The target is phosphoribosyltransferase domain-containing protein.

Target sequence: MFCAFCKSFTLNTFCKICSQILSEPSPIVRELEGFKIYSFYGYSEIKELIHSKHQMHGYFIYKNLAKFVFNKFAKSFSLPEKVYALPIDDRVHHGYSHTAILANALKAKNLKPIFHALHATSKISYSGKDLQFRQNNPRNFKILKKITAPVILVDDIVTTGTTILEARNTLEKAGVKVLFALVLADAKY

Starting minibinder: MTKEEKLFLLEAILGQMKFFAEEFLEDIQDGPPGIDKKEFTKSFYKFMKKMLDEFEETLKAEN

The predicted pose of the binder on its target:
């Protein structure tokens, strides 16, 4: 079988060389309305890996990426107080949730995931719509759980950042402090 | 393809199937929240079957 990234022979999802490369990304930072969004990869860098996210092979790819960057971040991070890792959308598709995999890797002292906490209520189709349409037709998030600690938002891909900002604003209006967002990939790059 | 080459390819595919099966068994019990066990198992079955089907196609193409 072949490494999901370089296609070299391996018995694992990623060969040793690609596992090392993918564990040492050059993170991308955006700042939108004073809110920082950290992405581990450029989208073009891992595009083929992301395209698998709704198939069983994609489960194993996301599990490894979460270990390479999300868990590694959690282990390098020392928190004096409890913080929740909150996936913006952890709905299940084809037997698993890719954002739940990412958030679940954010486990360390004073850092743990919280699931089923945020829900987008909008029924609008955003397919084929421009940025102005998306800005005028928000996702309308609903908070489903009492959140008693600051939050790090988790998503797989950031495009305009509009969805992440809306989620942050919804939580802050409810009195929940949102520290920053961690994202697998930035679609601009 | 020689008989030795076919045996090597079979051993490689079986080794990879063993790896994924061990990962599947671990995660169905202790994996991330939100695993739907019925659909996850169905997706895993399709994935393993696809691996075997692709191996069979490779053997036919080399004949």
């Amino acid at each position: 079988m072949f490494c999901a990234f370089c296609k070299s022979f391996t018995l694992n999802t990623f060969c040793k060389i690609c596992s090392q490369i993918l564990s040492e990304p050059s993170p991308i930072v955006r700042e939108l309305e004073g809110f920082k969004i950290y992405s581990f990869y450029g989208y073009s860098e891992i595009k083929e890996l992301i395209h698998s996210k709704h198939q069983m092979h994609g489960y194993f790819i996301y599990k490894n990426l979460a270990k390479f960057v999300f868990n590694k971040f959690a282990k390098s991070f020392s928190l004096p107080e409890k913080v929740y890792a909150l996936p913006i959308d952890d709905r299940v598709h084809h037997g698993y949730s890719h954002t739940a995999i990412l958030a679940n890797a954010l486990k360390a002292k004073n850092l743990k995931p919280i699931f089923h906490a945020l829900h987008a209520t909008s029924k609008i189709s955003y397919s084929g719509k421009d940025l102005q349409f998306r800005q005028n037709n928000p996702r309308n998030f609903k908070i489903l759980k009492k959140i008693t600690a600051p939050v790090i938002l988790v998503d797989d891909i950031v495009t305009t950042g509009t969805t992440i900002l809306e989620a942050r604003n919804t939580l802050e209006k409810a009195g929940v402090k949102v520290l920053f967002a961690l994202v697998l990939a930035d679609a601009k790059y | 393809m020689t008989k030795e080459e076919k045996l090597f390819l079979l051993e490689a595919i079986l080794g990879q199937m063993k790896f994924f099966a061990e990962e599947f068994l671990e995660d169905i019990q202790d994996g991330p929240p939100g695993i739907d066990k019925k659909e996850f198992t169905k997706s895993f079955y399709k994935f393993m079957k696809k691996m075997l089907d692709e191996f069979e196609e490779t053997l036919k193409a080399e004949n």

All structures and binding effects here are computed, not measured experimentally.

## Step 1

Is binding preserved, improved or reduced following the binder changes F8Y/F20L/E39K/M51F?

Reduced, by prediction. The changes span both binder helices, but neither design can be placed reliably on the target, so contacts cannot explain why. The starting design remains the parent, meaning the best so far.

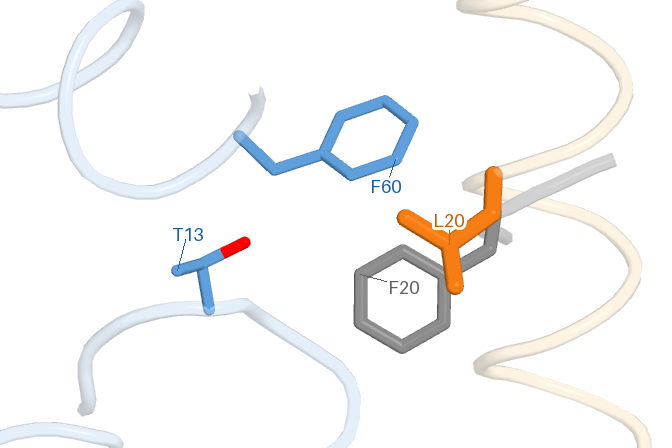
F20L near target T13 and F60, with the old side chain gray, the new one orange and target residues blue. Only one of the repeated predictions is pictured each time, with dashes for its possible hydrogen bonds; the description keeps to bonds found in a majority of the models.

## Step 2

Does F19T/E23W/F40M/S43V bring about stronger binding than the parent's?

No, predicted binding weakens. Aromatic rings leave binder positions 19 and 40 and one arrives at 23, but the binding mode stays uncertain, as does the cause.

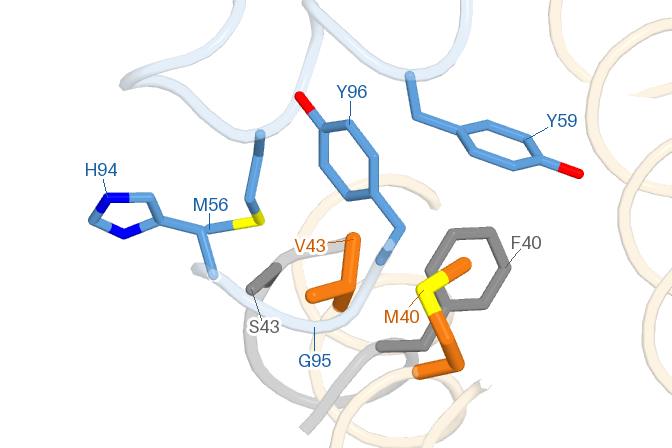
F40M/S43V beside target M56, Y59 and H94.

## Step 3

Is there any binding benefit from P33G/F40Y/S43P/F44V?

None; it is a predicted liability. Glycine may loosen the binder's loop and proline may disrupt its second helix, though there is still no dependable complex to inspect.

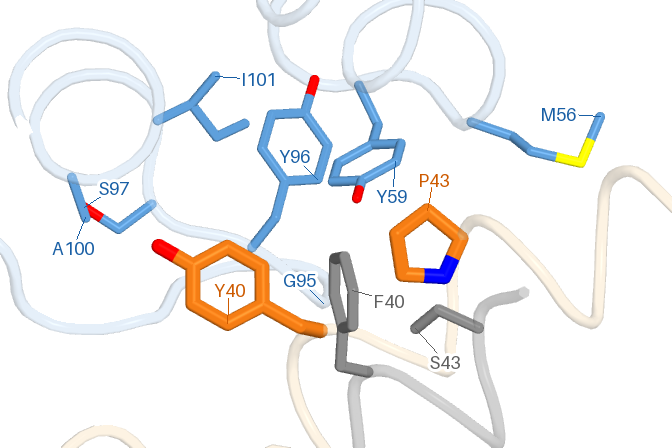
F40Y/S43P near target M56, Y59 and Y96, with the old binder laid onto the new pose.

## Step 4

Imagine a binder differing from the parent only by E23V/F55Y. How would its affinity compare?

It is predicted to be higher. A defined complex emerges, with V23 in the binder's first helix resting against target F60 and K63, while binder Y55 makes no lasting contact. Valine plausibly suits the aromatic ring and lysine's hydrocarbon stem better than glutamate does, but neither change is tested alone. Both carry forward.

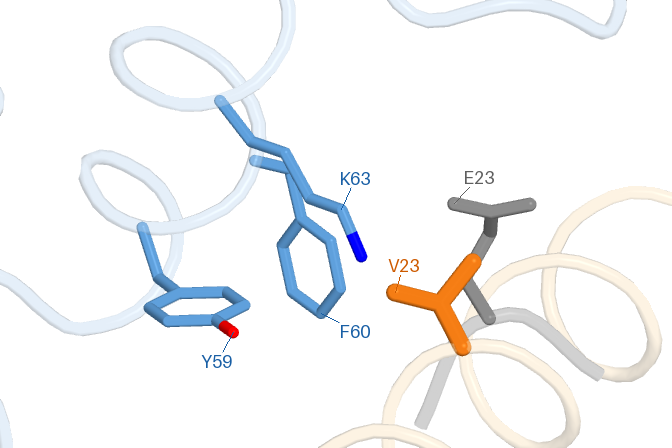
E23V beside target Y59, F60 and K63.

## Step 5

Does P32Q/I35T/F40M/F44L compromise recognition of the target?

Yes, modelled recognition suffers, and the placement becomes uncertain. The parent's P32 sits against target A100, I101 and N104, and its I35 grazes Y59 and G95. Its F40 meets target M56, Y59, G95 and Y96, and its F44 meets M56 and F60. A more polar loop and the loss of both rings probably erode this hydrophobic fit.

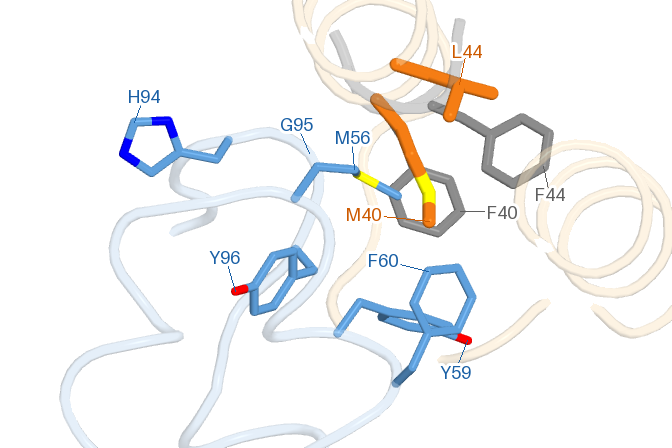
F40M/F44L near target M56, Y59, F60 and Y96.

## Step 6

Following I35Q/F47Y, is binding preserved, improved or reduced?

Greatly reduced, in the prediction. The parent's F47 lies against target M56, H57 and F60, while its I35 only brushes Y59 and G95. Both changes add polarity and the complex loses definition, but this step cannot separate their effects.

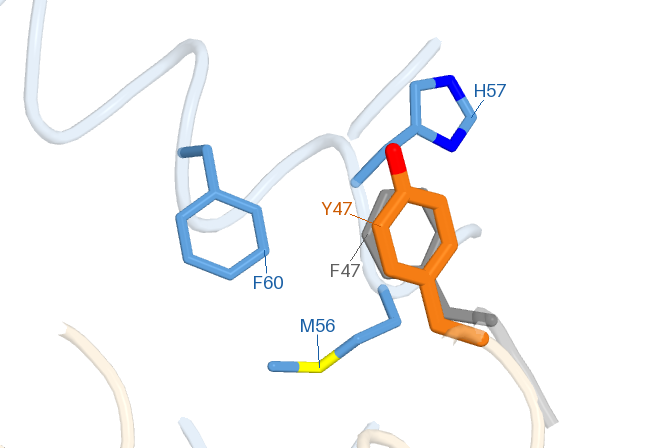
F47Y beside target M56, H57 and F60.

## Step 7

Does F19I/F47Y/E62P bring about stronger binding than the parent's?

Yes, stronger binding is predicted. Binder F19 only skims target T13, whereas I19 settles against target L11, a natural aliphatic partner. Binder Y47 keeps the contacts with target M56, H57 and F60, and position 62 stays unengaged. Tyrosine is thus acceptable here, which casts suspicion on I35Q in step 6. This becomes the parent.

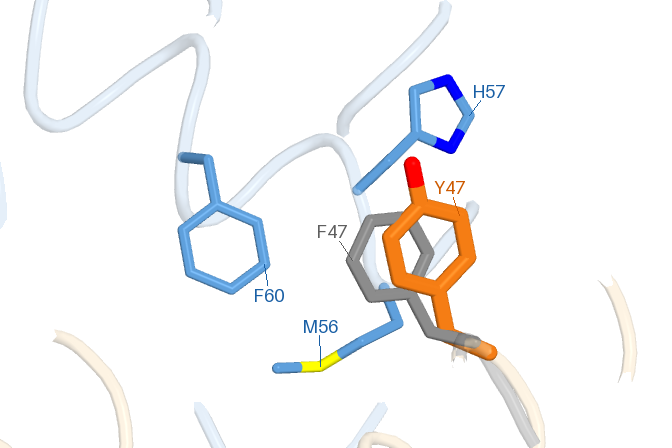
F47Y with target M56, H57 and F60.

## Step 8

Does any binding benefit come from Q16E/I19K/F20M?

None; it is a severe predicted liability, leaving no reliable complex. The parent's Q16 touches target M1 and hydrogen-bonds to its backbone, while binder I19 and F20 meet target L11 and F60, respectively. Glutamate lacks glutamine's hydrogen-bond donor, and lysine brings charge beside leucine; either could contribute.

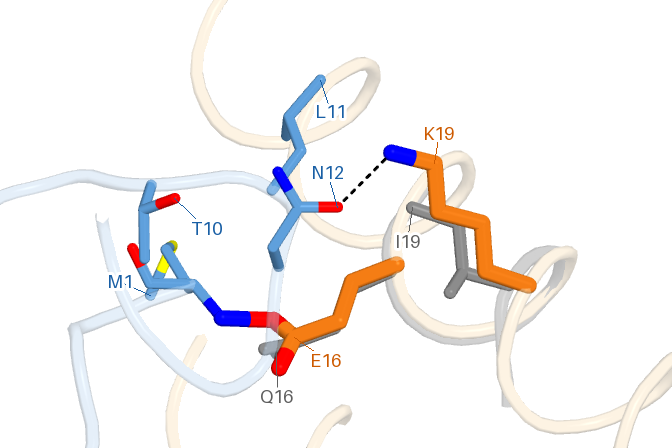
Q16E/I19K near target M1 and L11.

## Step 9

Suppose only Q16K/E22D distinguishes a binder from the parent. How would its affinity compare?

Expected affinity is far lower, and the pose is uncertain. Binder E22 has no stable target partner, so disturbing the bond from binder Q16 to the target's M1 backbone seems the likelier cause. Aspartate may also weaken the helix.

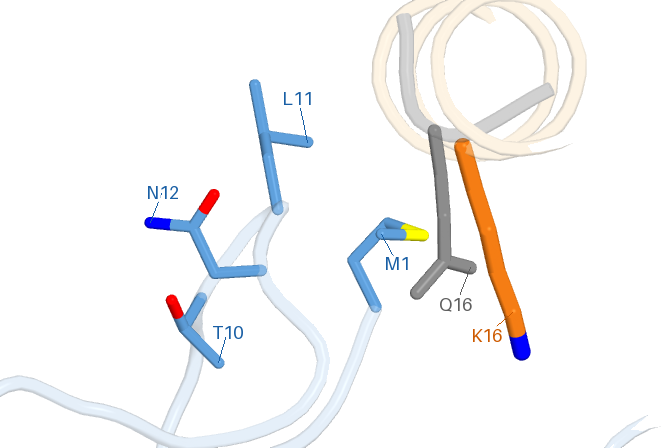
Q16K near target M1, T10, L11 and N12.

## Step 10

Does I19V/F40M/S43G compromise recognition?

Yes, severely in the model, which no longer places the binder with confidence. Valine shortens the side chain reaching target L11, and methionine replaces the ring amid target M56, Y59, G95 and Y96. Glycine removes the serine that touches target M56 and H94 and bonds to the H94 backbone. Any of these losses could matter.

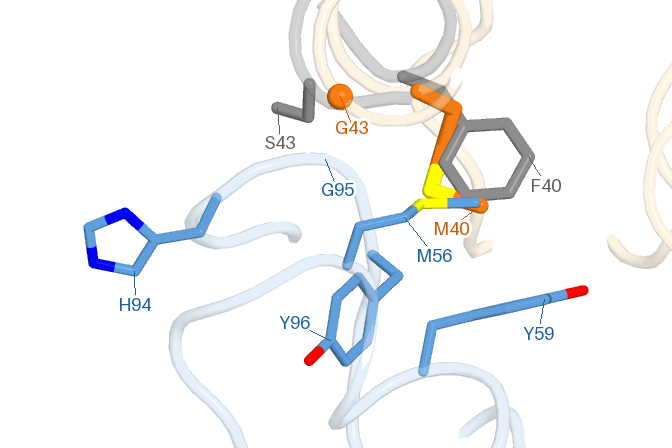
F40M/S43G beside target M56, Y59, H94 and Y96.

## Step 11

Is binding preserved, improved or reduced following F20L/S43N?

Roughly preserved, by prediction. Binder L20 still meets target F60, and binder N43 keeps both the M56 contact and the bond to the target's H94 backbone, though not the packing against H94. Binder I35 now leans on target Y59, and binder E39 bonds to the target's G95 backbone. The added contacts bring no clear advantage, so the parent stays.

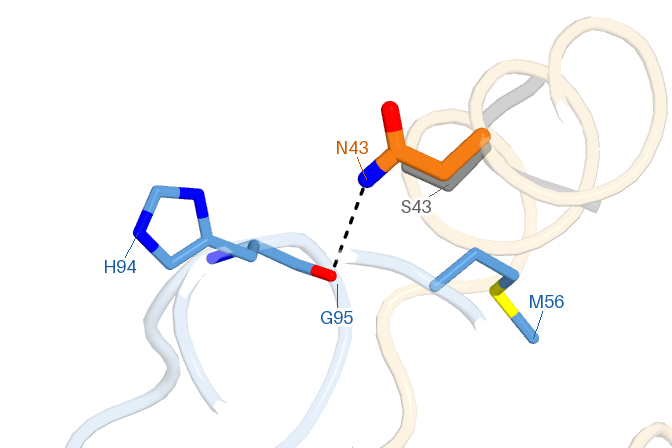
S43N beside target M56, H94 and G95.

## Step 12

Does I19V/P33V produce stronger binding than the parent's?

No, computed binding weakens sharply and the complex becomes ill-defined. The parent's P33 rests on target F115, and its ring may also brace the loop. Trimming binder I19 beside target L11 is another suspect, shared with step 10 but isolated in neither.

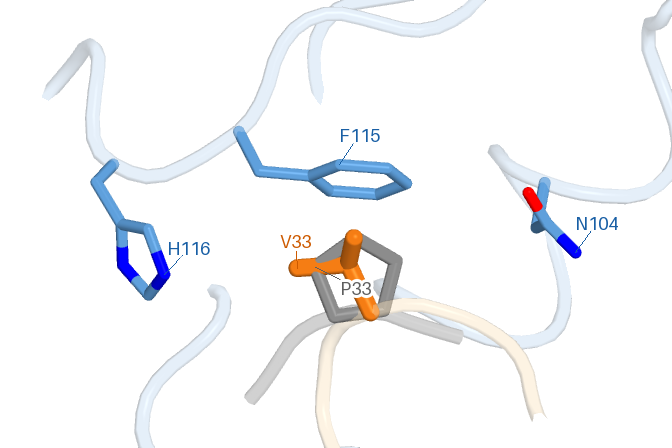
P33V near target N104, F115 and H116.

## Step 13

Is there any binding benefit from K3E/L10K/F20L/F24Y?

Yes, a large predicted benefit. Binder L20 retains the contact with target F60, while positions 3, 10 and 24 have no persistent target contact before or after. Binder I35 gains packing on target Y59, and binder S43 shifts its hydrogen bond from the backbone of target H94 to the side chain.

These small differences hardly explain the gain, and F20L also appears in the neutral step 11. Altered surface charge or a better-supported fold may contribute. All four changes carry forward.

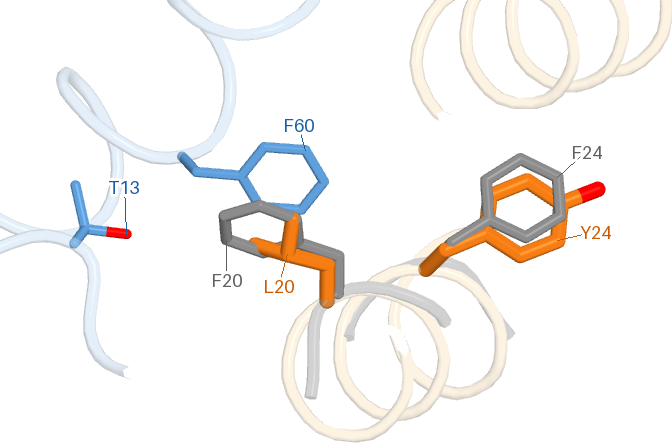
F20L/F24Y with target T13 and F60.

## Step 14

Imagine the parent altered only by P33F/I35N/K50Q. How would its affinity compare?

Modelled affinity is much lower. Binder position 33 leaves target F115 for Y59, which position 35 no longer holds, and position 50 loses its faint touch on target Q55. Binder P32, D36 and A12 gain contacts with target F115, V92 and M1, respectively. However, binder L9 and A12 let go of target M1 and F9, and binder Q16 loses its hydrogen bond. Reshaping the loop may therefore unseat the first helix too.

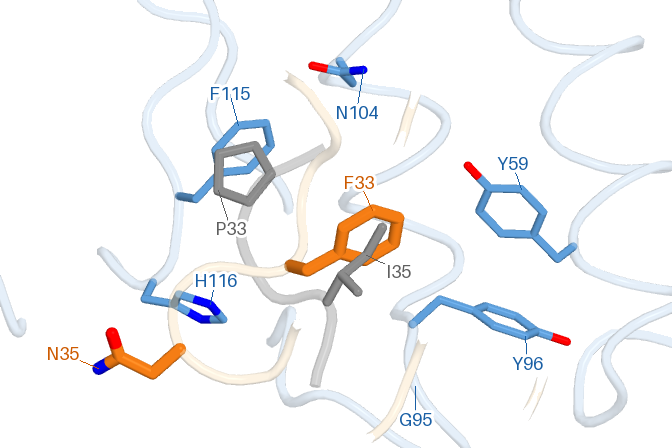
P33F/I35N near target Y59, G95 and F115.

## Step 15

Does L9N/I19H/P33S compromise recognition?

Yes, predicted recognition is badly compromised, with no trustworthy pose. The parent's L9, I19 and P33 cover target M1, L11 and F115, respectively. Each replacement is more polar, and probably a poorer match for its hydrophobic partner.

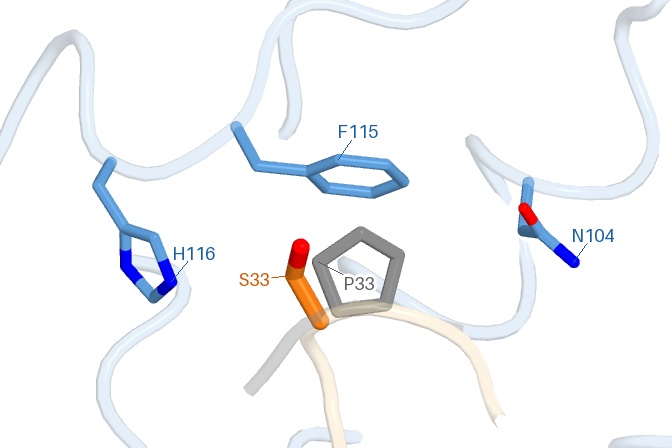
P33S beside target N104, F115 and H116.

## Step 16

Is binding preserved, improved or reduced following F8Y/A12H/L20Q?

Greatly reduced, by prediction. Binder H12 keeps alanine's contact with target F9, reaches T10 and L11, and bonds to the T10 backbone. Yet binder Y8 loses target F9, and binder L9 loses target M1. The bulkier histidine may pry that end of the helix away, while binder Q20 sets a polar group against target F60. The parent stays.

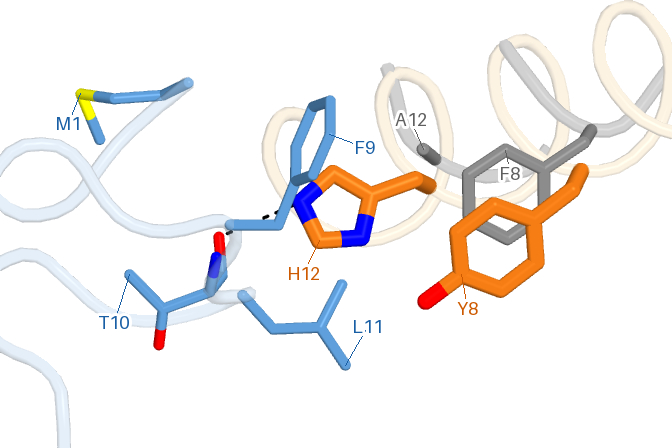
A12H/F8Y near target M1, F9, T10 and L11.

## What the target wants

The best design comes from step 13 and is predicted to bind far better than the start. It carries K3E/L10K/F19I/F20L/E23V/F24Y/F47Y/F55Y/E62P.

Its sequence: MTEEEKLFLKEAILGQMKILAEVYLEDIQDGPPGIDKKEFTKSFYKYMKKMLDEYEETLKAPN

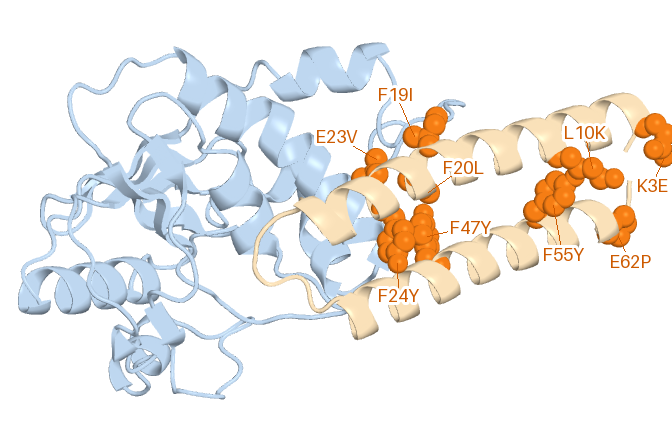
The whole final complex, with the target pale blue, the binder pale orange and side chains that differ from the start as orange spheres.

The predictions favor a hydrophobic face over target M56, Y59 and F60. The binder supplies aromatic rings at 40, 44 and 47, leucine or phenylalanine at 20, and compact valine at 23. Polar contacts border this patch: binder D27 hydrogen-bonds to target Y59 and forms a salt bridge with K63, binder S43 bonds to target H94, and the backbones of binder D36 and target G95 pair up. Asparagine also appears tolerated at 43.

In the binder's loop, the predictions favor proline at 32 and 33, against the target's A100/I101/N104 patch and F115, and isoleucine at 35 against target Y59. Along the first helix, they favor nonpolar F8, L9, A12 and I19 facing target M1, F9 and L11, with glutamine at 16 bonding to the M1 backbone.

They discourage charge at binder position 16, bulk at 12, polar or shorter side chains at 19, polarity at 20 or 35, and loss of the loop prolines or the rings at 40 and 44. Because every change is tried alongside others, these preferences remain inferences.